A binder for this site on the damage-inducible protein DinB, from Hyphomicrobiales, has to cover a chemically mixed and largely helical surface. Small alanines and serines lie among aromatic rings, acidic side chains and an arginine, so nonpolar surface must be buried without leaving nearby polar groups stripped of water and short of partners. All structures and binding outcomes described here are computed, and none has been measured experimentally.

The target sequence is: MSILLQKLYGYHAWANSDLFDKLGTLDQDQHKVELRTAVRLINHSYVVARIFAAHLTGGQHGYTSDNTDETPALDELSAAVTSSDQWYLDYLRGVSPEKLAEAIPFTFTDGDKGYMTREEMLTHVALHGGYHRGEVGRILWQLSVTPPWDTFAVYLHRSEPPRRQQGGKQSIRA

The starting design, a minibinder of 78 residues, is: MEELFRRFLGNPGAPERLYERAKERVRDGEVDISVYFKAHSLAIALKKGYPSARASLRRELSRNPSLAEIAREVLEEE

Backbone model:
Amino acid sequence: MSILLQKLYGYHAWANSDLFDKLGTLDQDQHKVELRTAVRLINHSYVVARIFAAHLTGGQHGYTSDNTDETPALDELSAAVTSSDQWYLDYLRGVSPEKLAEAIPFTFTDGDKGYMTREEMLTHVALHGGYHRGEVGRILWQLSVTPPWDTFAVYLHRSEPPRRQQGGKQSIRA
Amino acid sequence: MEELFRRFLGNPGAPERLYERAKERVRDGEVDISVYFKAHSLAIALKKGYPSARASLRRELSRNPSLAEIAREVLEEE
């Protein structure tokens, strides 16, 4: 069990949900192009998450590319991402430290070979998600819409408020 | 297919039973894991009342035979 990865994925799920809530406030007719671009970026992150879920478990995923030709509706994608994020949280509750350190050979969608530990795969999916959330945040800024304030440090202090008190404590030595 | 779709929507417990049954079928090696993810995504969308949820359900039941079969089983549990 990796406590850090569990917190990272708690953050990952929270940040995805927060971003979908923000995107849901946009007028789809007024911002159709920008919303489509944002949805395609998040859909790419989702597809990568499903691909690596298959690699983590030795299963099949069925993708021939790292995105789909079709662009889902925002609410369809929100449901799919929610399901995928829950799967990762469930997976992390059950996986042993020995399995996390195990290196797995796999094949990328373009046919190239890969070799990563499960914990590297899990870290990649979270970092990859953050990379593309940043791109969506840039789209929001260009529309004069403030992106969500949802970094990992913010998540830790909002989900575990006692951290603020620990940071304020000082050791008094007479 | 329209009959299955209408019966499914008329049964409030069906979405949860759909993905739970799909999960069992994946565990037993009878269906691909993608069937579970489709079922779970649909259940979330239906529970949330997303505007696209009904269209998505109709589409997936029409194009995913394994999901449609599991949906029929779930409805017959009554």

The binder initially meets the target through its third and fourth helices and the loop between them. On the third helix, F37 lies against the target's R50 and W87, H40 hydrogen-bonds to S83, S41 touches A80, and I44 rests on A79, T82 and S83. The binder's Y50, in the loop, covers the target's D75 and A79. On the fourth helix, S52 hydrogen-bonds to the target's D75, while S56 and R59 engage its E76. Each mutant carries one mutation in the binder and is compared with the incumbent, the best design up to that point.

From what the model says, A to L at position 45 likely enhances binding. The alanine, on the third helix, only grazes the target's A79, whereas leucine reaches D75, E76 and A79. Acidic residues have nonpolar carbons beneath their charged tips, and covering these along with the alanine plausibly outweighs the contact that the binder's Y50 loses with A79. This mutant becomes the incumbent.

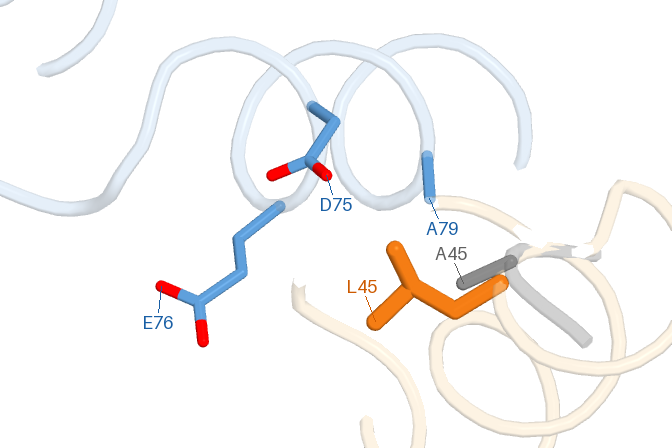
A to L at position 45 beside the target's D75, E76 and A79, with the old side chain in gray, the new one in orange and target residues in blue. In every panel, a dashed line is a polar contact in that particular model; only those that persist from model to model count as bonds in the text.

The mutant with Y to M at position 50 shows essentially unchanged predicted binding. Methionine lies against the target's D75 just as tyrosine does, which suggests that this loop contact needs neither the ring nor its hydroxyl. The incumbent keeps Y50.

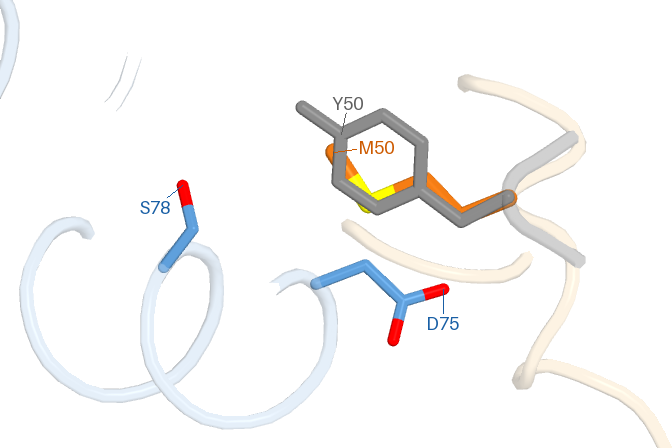
Y to M at position 50, with the target's D75 and S78.

According to the structural model, S to F at position 52 greatly decreases binding. The serine, at the start of the fourth helix, hydrogen-bonds to the target's D75 through both backbone and side chain and sits against E76. The mutant has no reliable bound arrangement, so its contacts cannot be read, but a bulky ring without a hydroxyl is presumably ill suited to so close a polar fit. S52 stays.

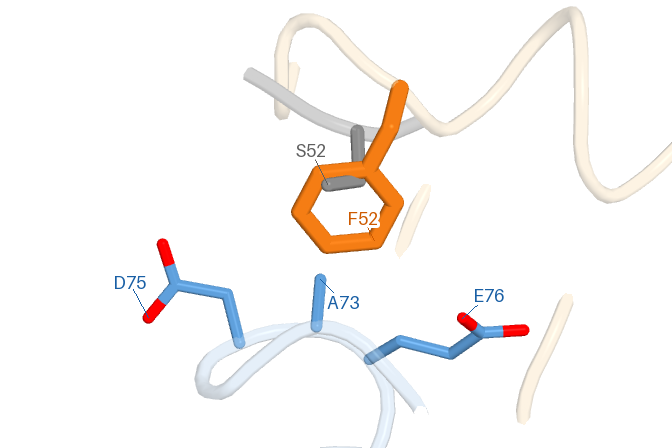
S to F at position 52, with the target's A73, D75 and E76.

I to L at position 33 may render the binder more potent at binding the target, going by the prediction. Isoleucine, early in the third helix, scarcely reaches the target's Q60 and W87. Leucine settles against A53 and W87, and the binder's F37 gains contact with S84. Since the two side chains are isomers, the benefit probably comes from shape, with leucine branching one carbon farther from the backbone. The new incumbent carries L33 and L45.

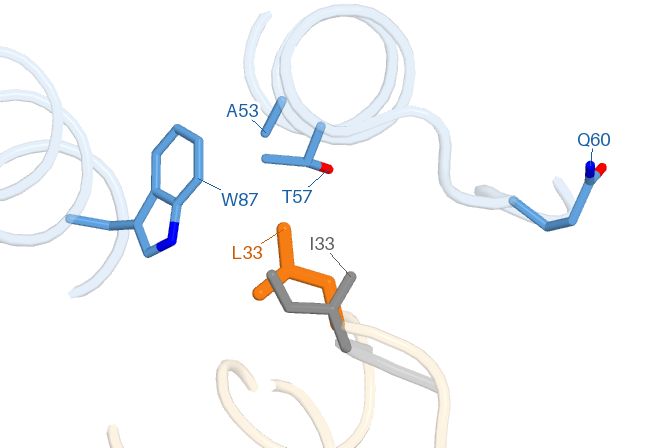
I to L at position 33, with the target's A53, T57, Q60 and W87.

With Y to R at position 36, the modelled complex seems about as tightly bound as before. This third-helix position trades an aromatic contact with the target's W87 for a salt bridge to its D90. The two may be of similar worth, since a surface ion pair must compete with water. The incumbent retains Y36.

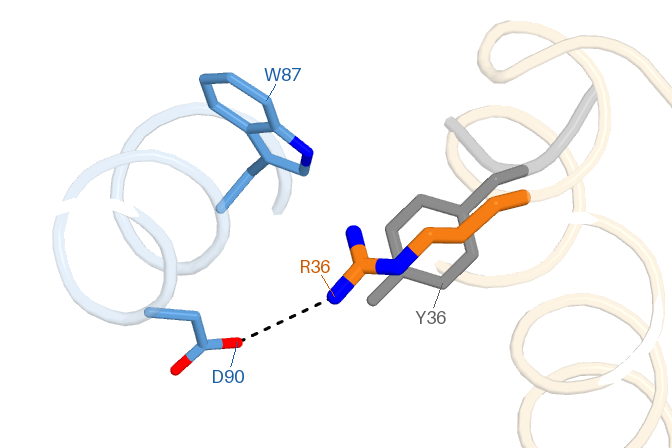
Y to R at position 36, with the target's W87 and D90.

F to Y at position 37 probably impairs binding severely, as computed. Phenylalanine lies against the target's R50, A53, S84 and W87, and of these tyrosine keeps only R50. The added hydroxyl may lengthen the ring beyond the space available and push it out of place. The mutation is not kept.

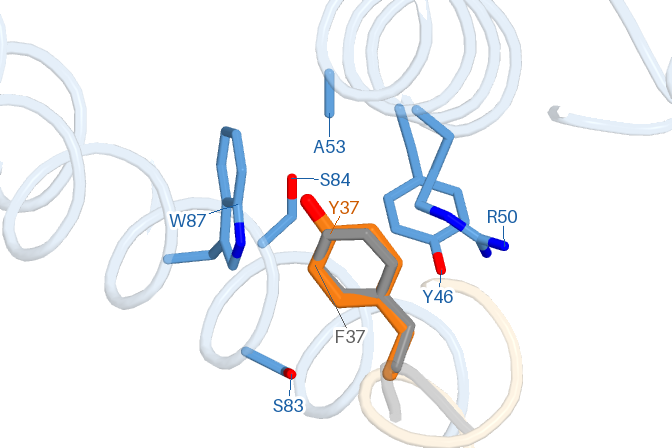
F to Y at position 37, with the target's Y46, R50, A53, S83, S84 and W87.

From what the model says, P to L at position 51 likely diminishes binding a great deal. Either residue only brushes the target's D75 from the loop, so direct contact does not explain the result. Elsewhere, the binder's S41 gains contact with the target's A79 and A80, while a salt bridge between the binder's R63 and the target's E70 disappears. Proline may stiffen the turn into the fourth helix and so position its neighbours. P51 remains.

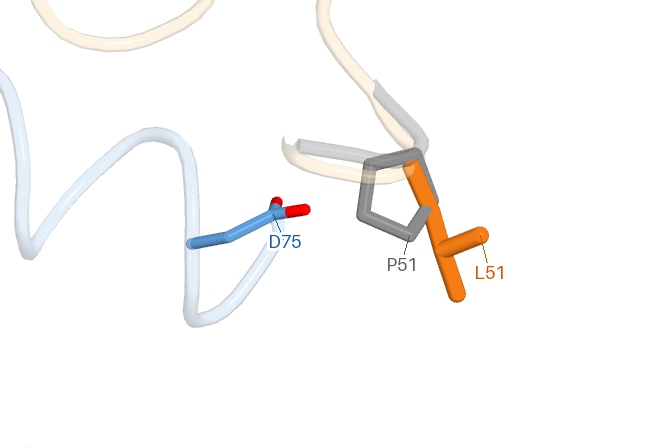
P to L at position 51, with the target's D75.

The mutant with L to P at position 45 shows far poorer predicted binding. Leucine covers the target's D75, E76 and A79, but with proline the binder cannot be placed on the target with confidence. Proline has little reach and lacks the amide hydrogen that a helix needs, so it may disturb the third helix as well as the contact. L45 is retained.

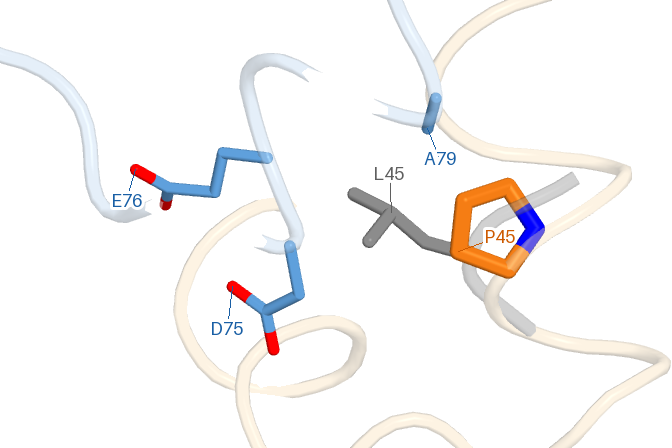
L to P at position 45, laid onto the earlier design's pose, with the target's D75, E76 and A79.

According to the structural model, L to I at position 45 decreases binding. Isoleucine preserves the contacts with the target's E76 and A79 but gives up D75. Its branch next to the backbone apparently puts the same bulk in a less useful place, and the incumbent stands.

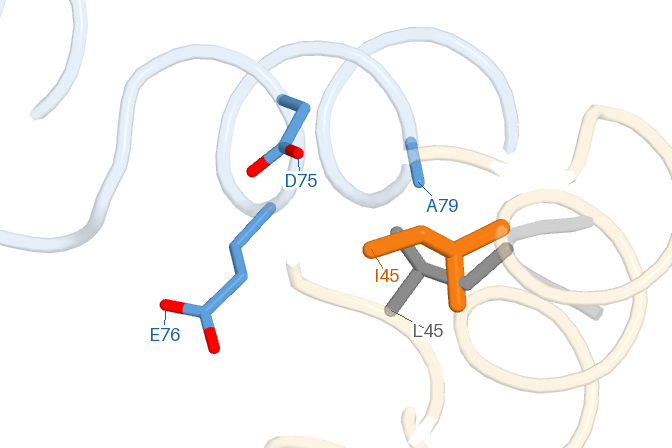
L to I at position 45, with the target's D75, E76 and A79.

F to D at position 37 may, by prediction, render the binder much more potent than the incumbent. Aspartate abandons the ring's contacts with the target's A53, S84 and W87, but stays against R50 and forms a salt bridge with it. The binder's L33 also loses its contact with W87. A short carboxylate that complements the arginine thus appears to be worth more than broad aromatic coverage. Polarity alone seems insufficient, given that tyrosine, which is bulky and uncharged, fares so poorly. D37 joins L33 and L45 in the new incumbent.

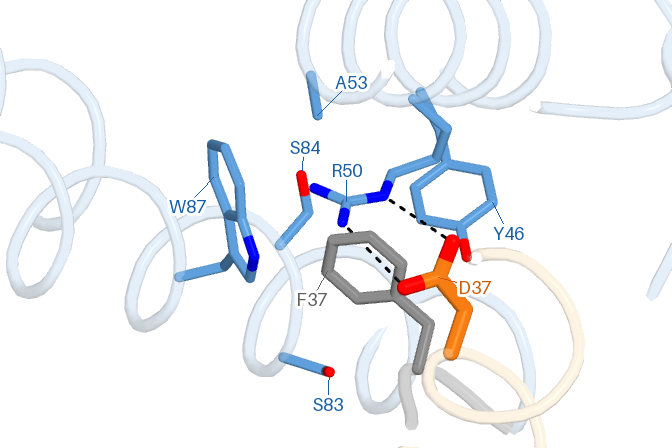
F to D at position 37, with the target's Y46, R50, A53, S83, S84 and W87.

With S to R at position 52, the modelled complex seems more loosely bound. An arginine near the target's D75 and E76 might look attractive, yet it forms no salt bridge and lies against A73 instead. Serine's hydrogen bonds to D75 and its contact with E76 vanish, and a hydrogen bond gained between the binder's S56 and E76 does not compensate. As with phenylalanine, a large side chain seems unable to reproduce the close fit of serine, which stays.

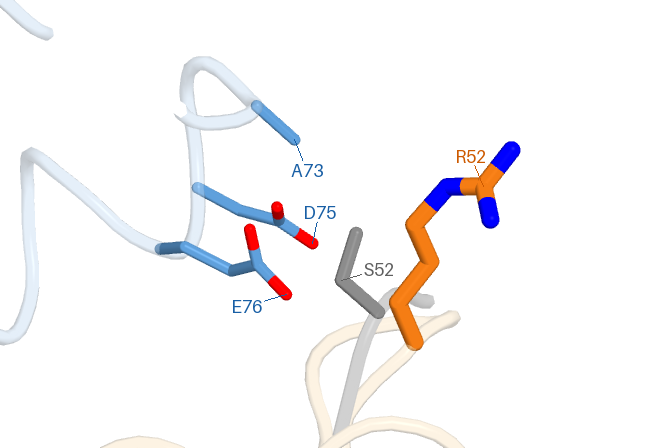
S to R at position 52, with the target's A73, D75 and E76.

L to F at position 45 probably impairs predicted binding severely. In place of leucine's fit against the target's D75, E76 and A79, no dependable binding geometry emerges. The rigid ring may be too large for the gap. Taken with alanine, proline and isoleucine, this suggests that the position selects for size and shape as well as hydrophobicity. The incumbent keeps L45.

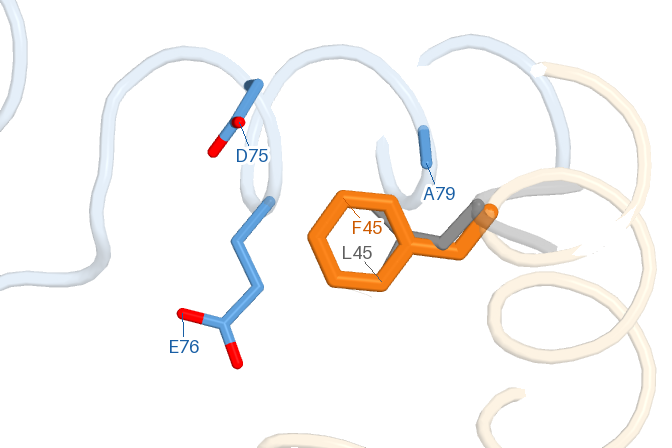
L to F at position 45, with the target's D75, E76 and A79.

From what the model says, L to Y at position 33 likely diminishes binding. In the incumbent, leucine rests on the target's A53 and its backbone hydrogen-bonds to the backbone of Q60. Tyrosine keeps that bond, leaves A53 for A54, G59 and W87, and hydrogen-bonds to T57, while the binder's D32 gains contact with the target's H61. These added contacts do not account for the decline, although leaving A53 might. The mutation is set aside.

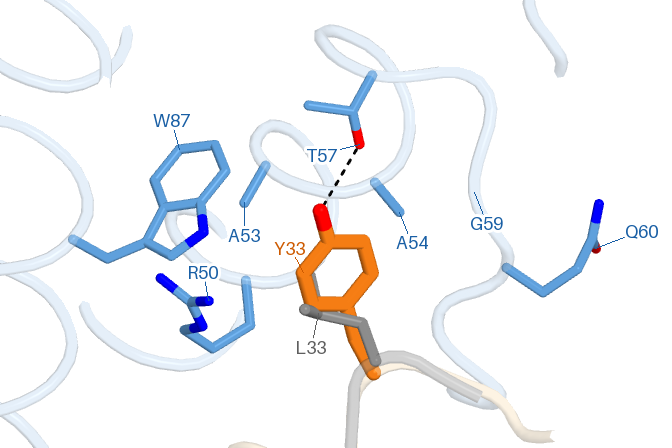
L to Y at position 33, with the target's R50, A53, A54, T57, G59, Q60 and W87.

The mutant with L to P at position 33 shows much poorer computed binding. Proline only skims the target's Q60, losing both the contact with A53 and the backbone hydrogen bond, which it has no amide hydrogen to donate. The binder's D37 also ceases to nestle against the target's R50, so the damage seems to spread a turn along the helix. L33 stays.

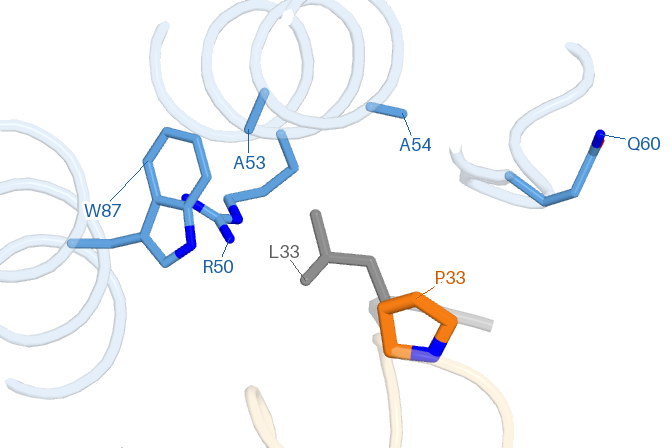
L to P at position 33, with the target's R50, A53, A54, Q60 and W87.

According to the structural model, L to K at position 33 sharply decreases binding. Lysine has an ordinary backbone, yet it too loses the target's A53 and the hydrogen bond to Q60, and the binder's D37 again draws back from close contact with the target's R50. A flexible chain with a charged tip presumably prefers water to the nonpolar spot that leucine occupies. The incumbent is unchanged.

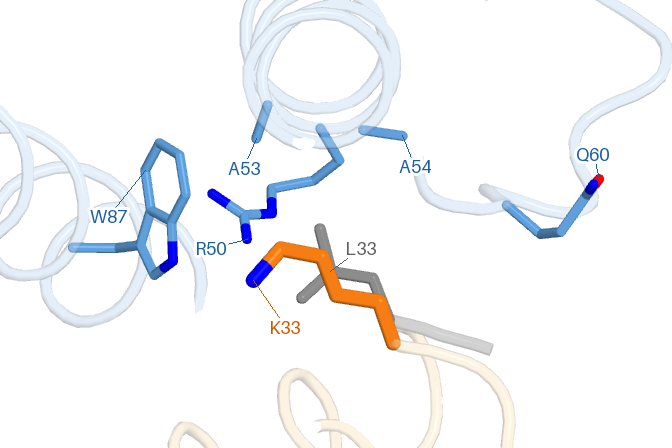
L to K at position 33, with the target's R50, A53, A54, Q60 and W87.

L to R at position 33 may render the binder far less potent, as modelled. Arginine finds a hydrogen bond to the target's T57 but brings its positive charge near the target's R50. The A53 contact, the backbone bond to Q60 and the snug fit of the binder's D37 against that arginine are all lost. Repulsion may contribute, though uncharged proline suffers the same losses. The mutation is not adopted.

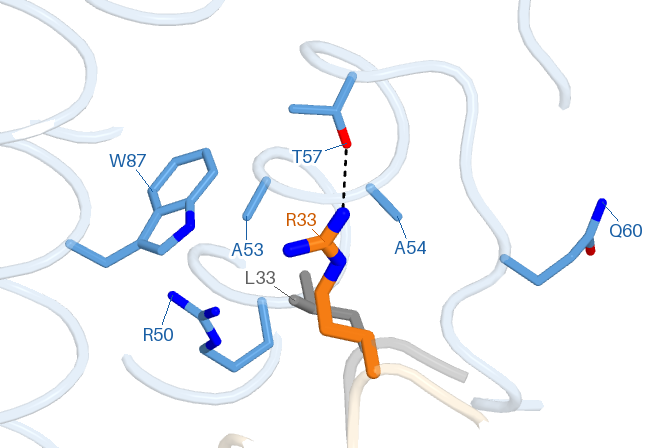
L to R at position 33, with the target's R50, A53, A54, T57, Q60 and W87.

With Y to L at position 50, the predicted complex seems about as tightly bound as the incumbent's. Leucine, like tyrosine and methionine, lies against the target's D75, so this loop position appears to accept various sizeable, largely nonpolar side chains. Y50 is kept.

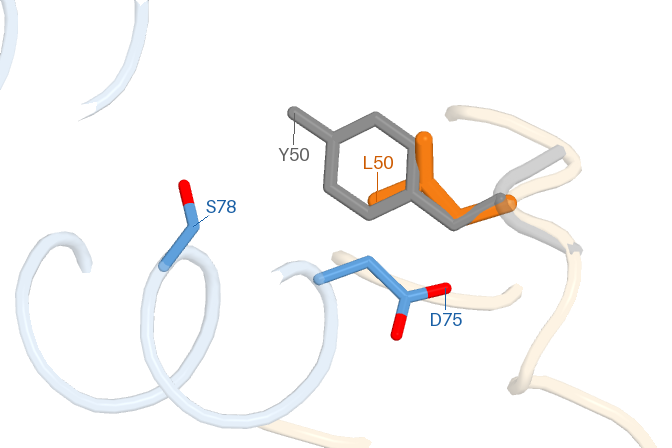
Y to L at position 50, with the target's D75 and S78.

L to A at position 33 probably impairs binding severely, according to the prediction. Alanine no longer reaches the target's A53 and loses the backbone bond to Q60, and the binder's D37 loses its close contact with the target's R50. Because alanine is uncharged and favors helices, the simplest inference is that leucine's well-placed bulk holds this end of the interface together. L33 remains.

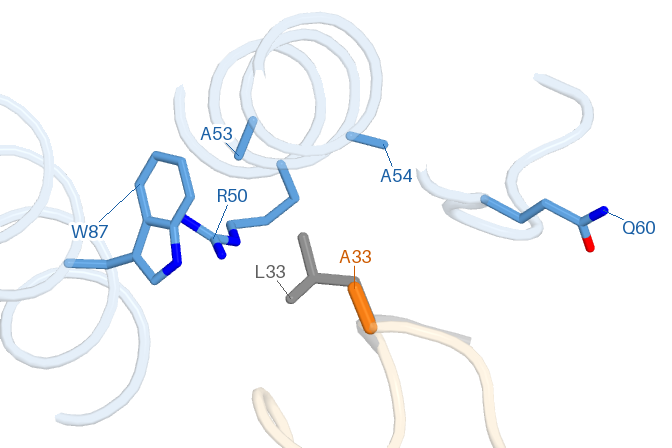
L to A at position 33, with the target's R50, A53, A54, Q60 and W87.

The best design overall combines A to L at position 45, I to L at position 33 and F to D at position 37. It is predicted to bind far better than the starting design, with a confidently modelled interface.

Its sequence is: MEELFRRFLGNPGAPERLYERAKERVRDGEVDLSVYDKAHSLAILLKKGYPSARASLRRELSRNPSLAEIAREVLEEE

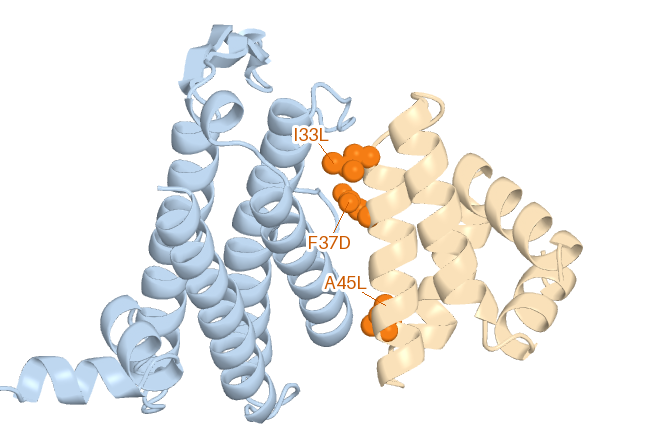
The whole final complex, with the target in pale blue, the binder in pale orange and the side chains that differ from the start as orange spheres.

The predictions favor a binder that pairs closely fitted aliphatic side chains with short polar ones. Position 37 is best served by aspartate facing the target's R50. Position 33 favors leucine on the target's A53, with a backbone hydrogen bond to Q60, and position 45 favors leucine across D75, E76 and A79. Position 52 favors serine hydrogen-bonded to the target's D75, preceded by proline at 51. The binder's H40 on the target's S83, I44 on A79, T82 and S83, and salt bridges from R59 to E76 and from R63 to E70 also support the modelled interface, although no mutant tests them directly. Positions 36 and 50 tolerate the substitutions tried.

The same predictions argue against aromatic rings, proline, alanine or isoleucine at either leucine position, positive charge at 33, aromatic rings at 37, large side chains at 52 and leucine at 51. On this surface, they favor the right shape or charge at a particular spot over a larger area of contact.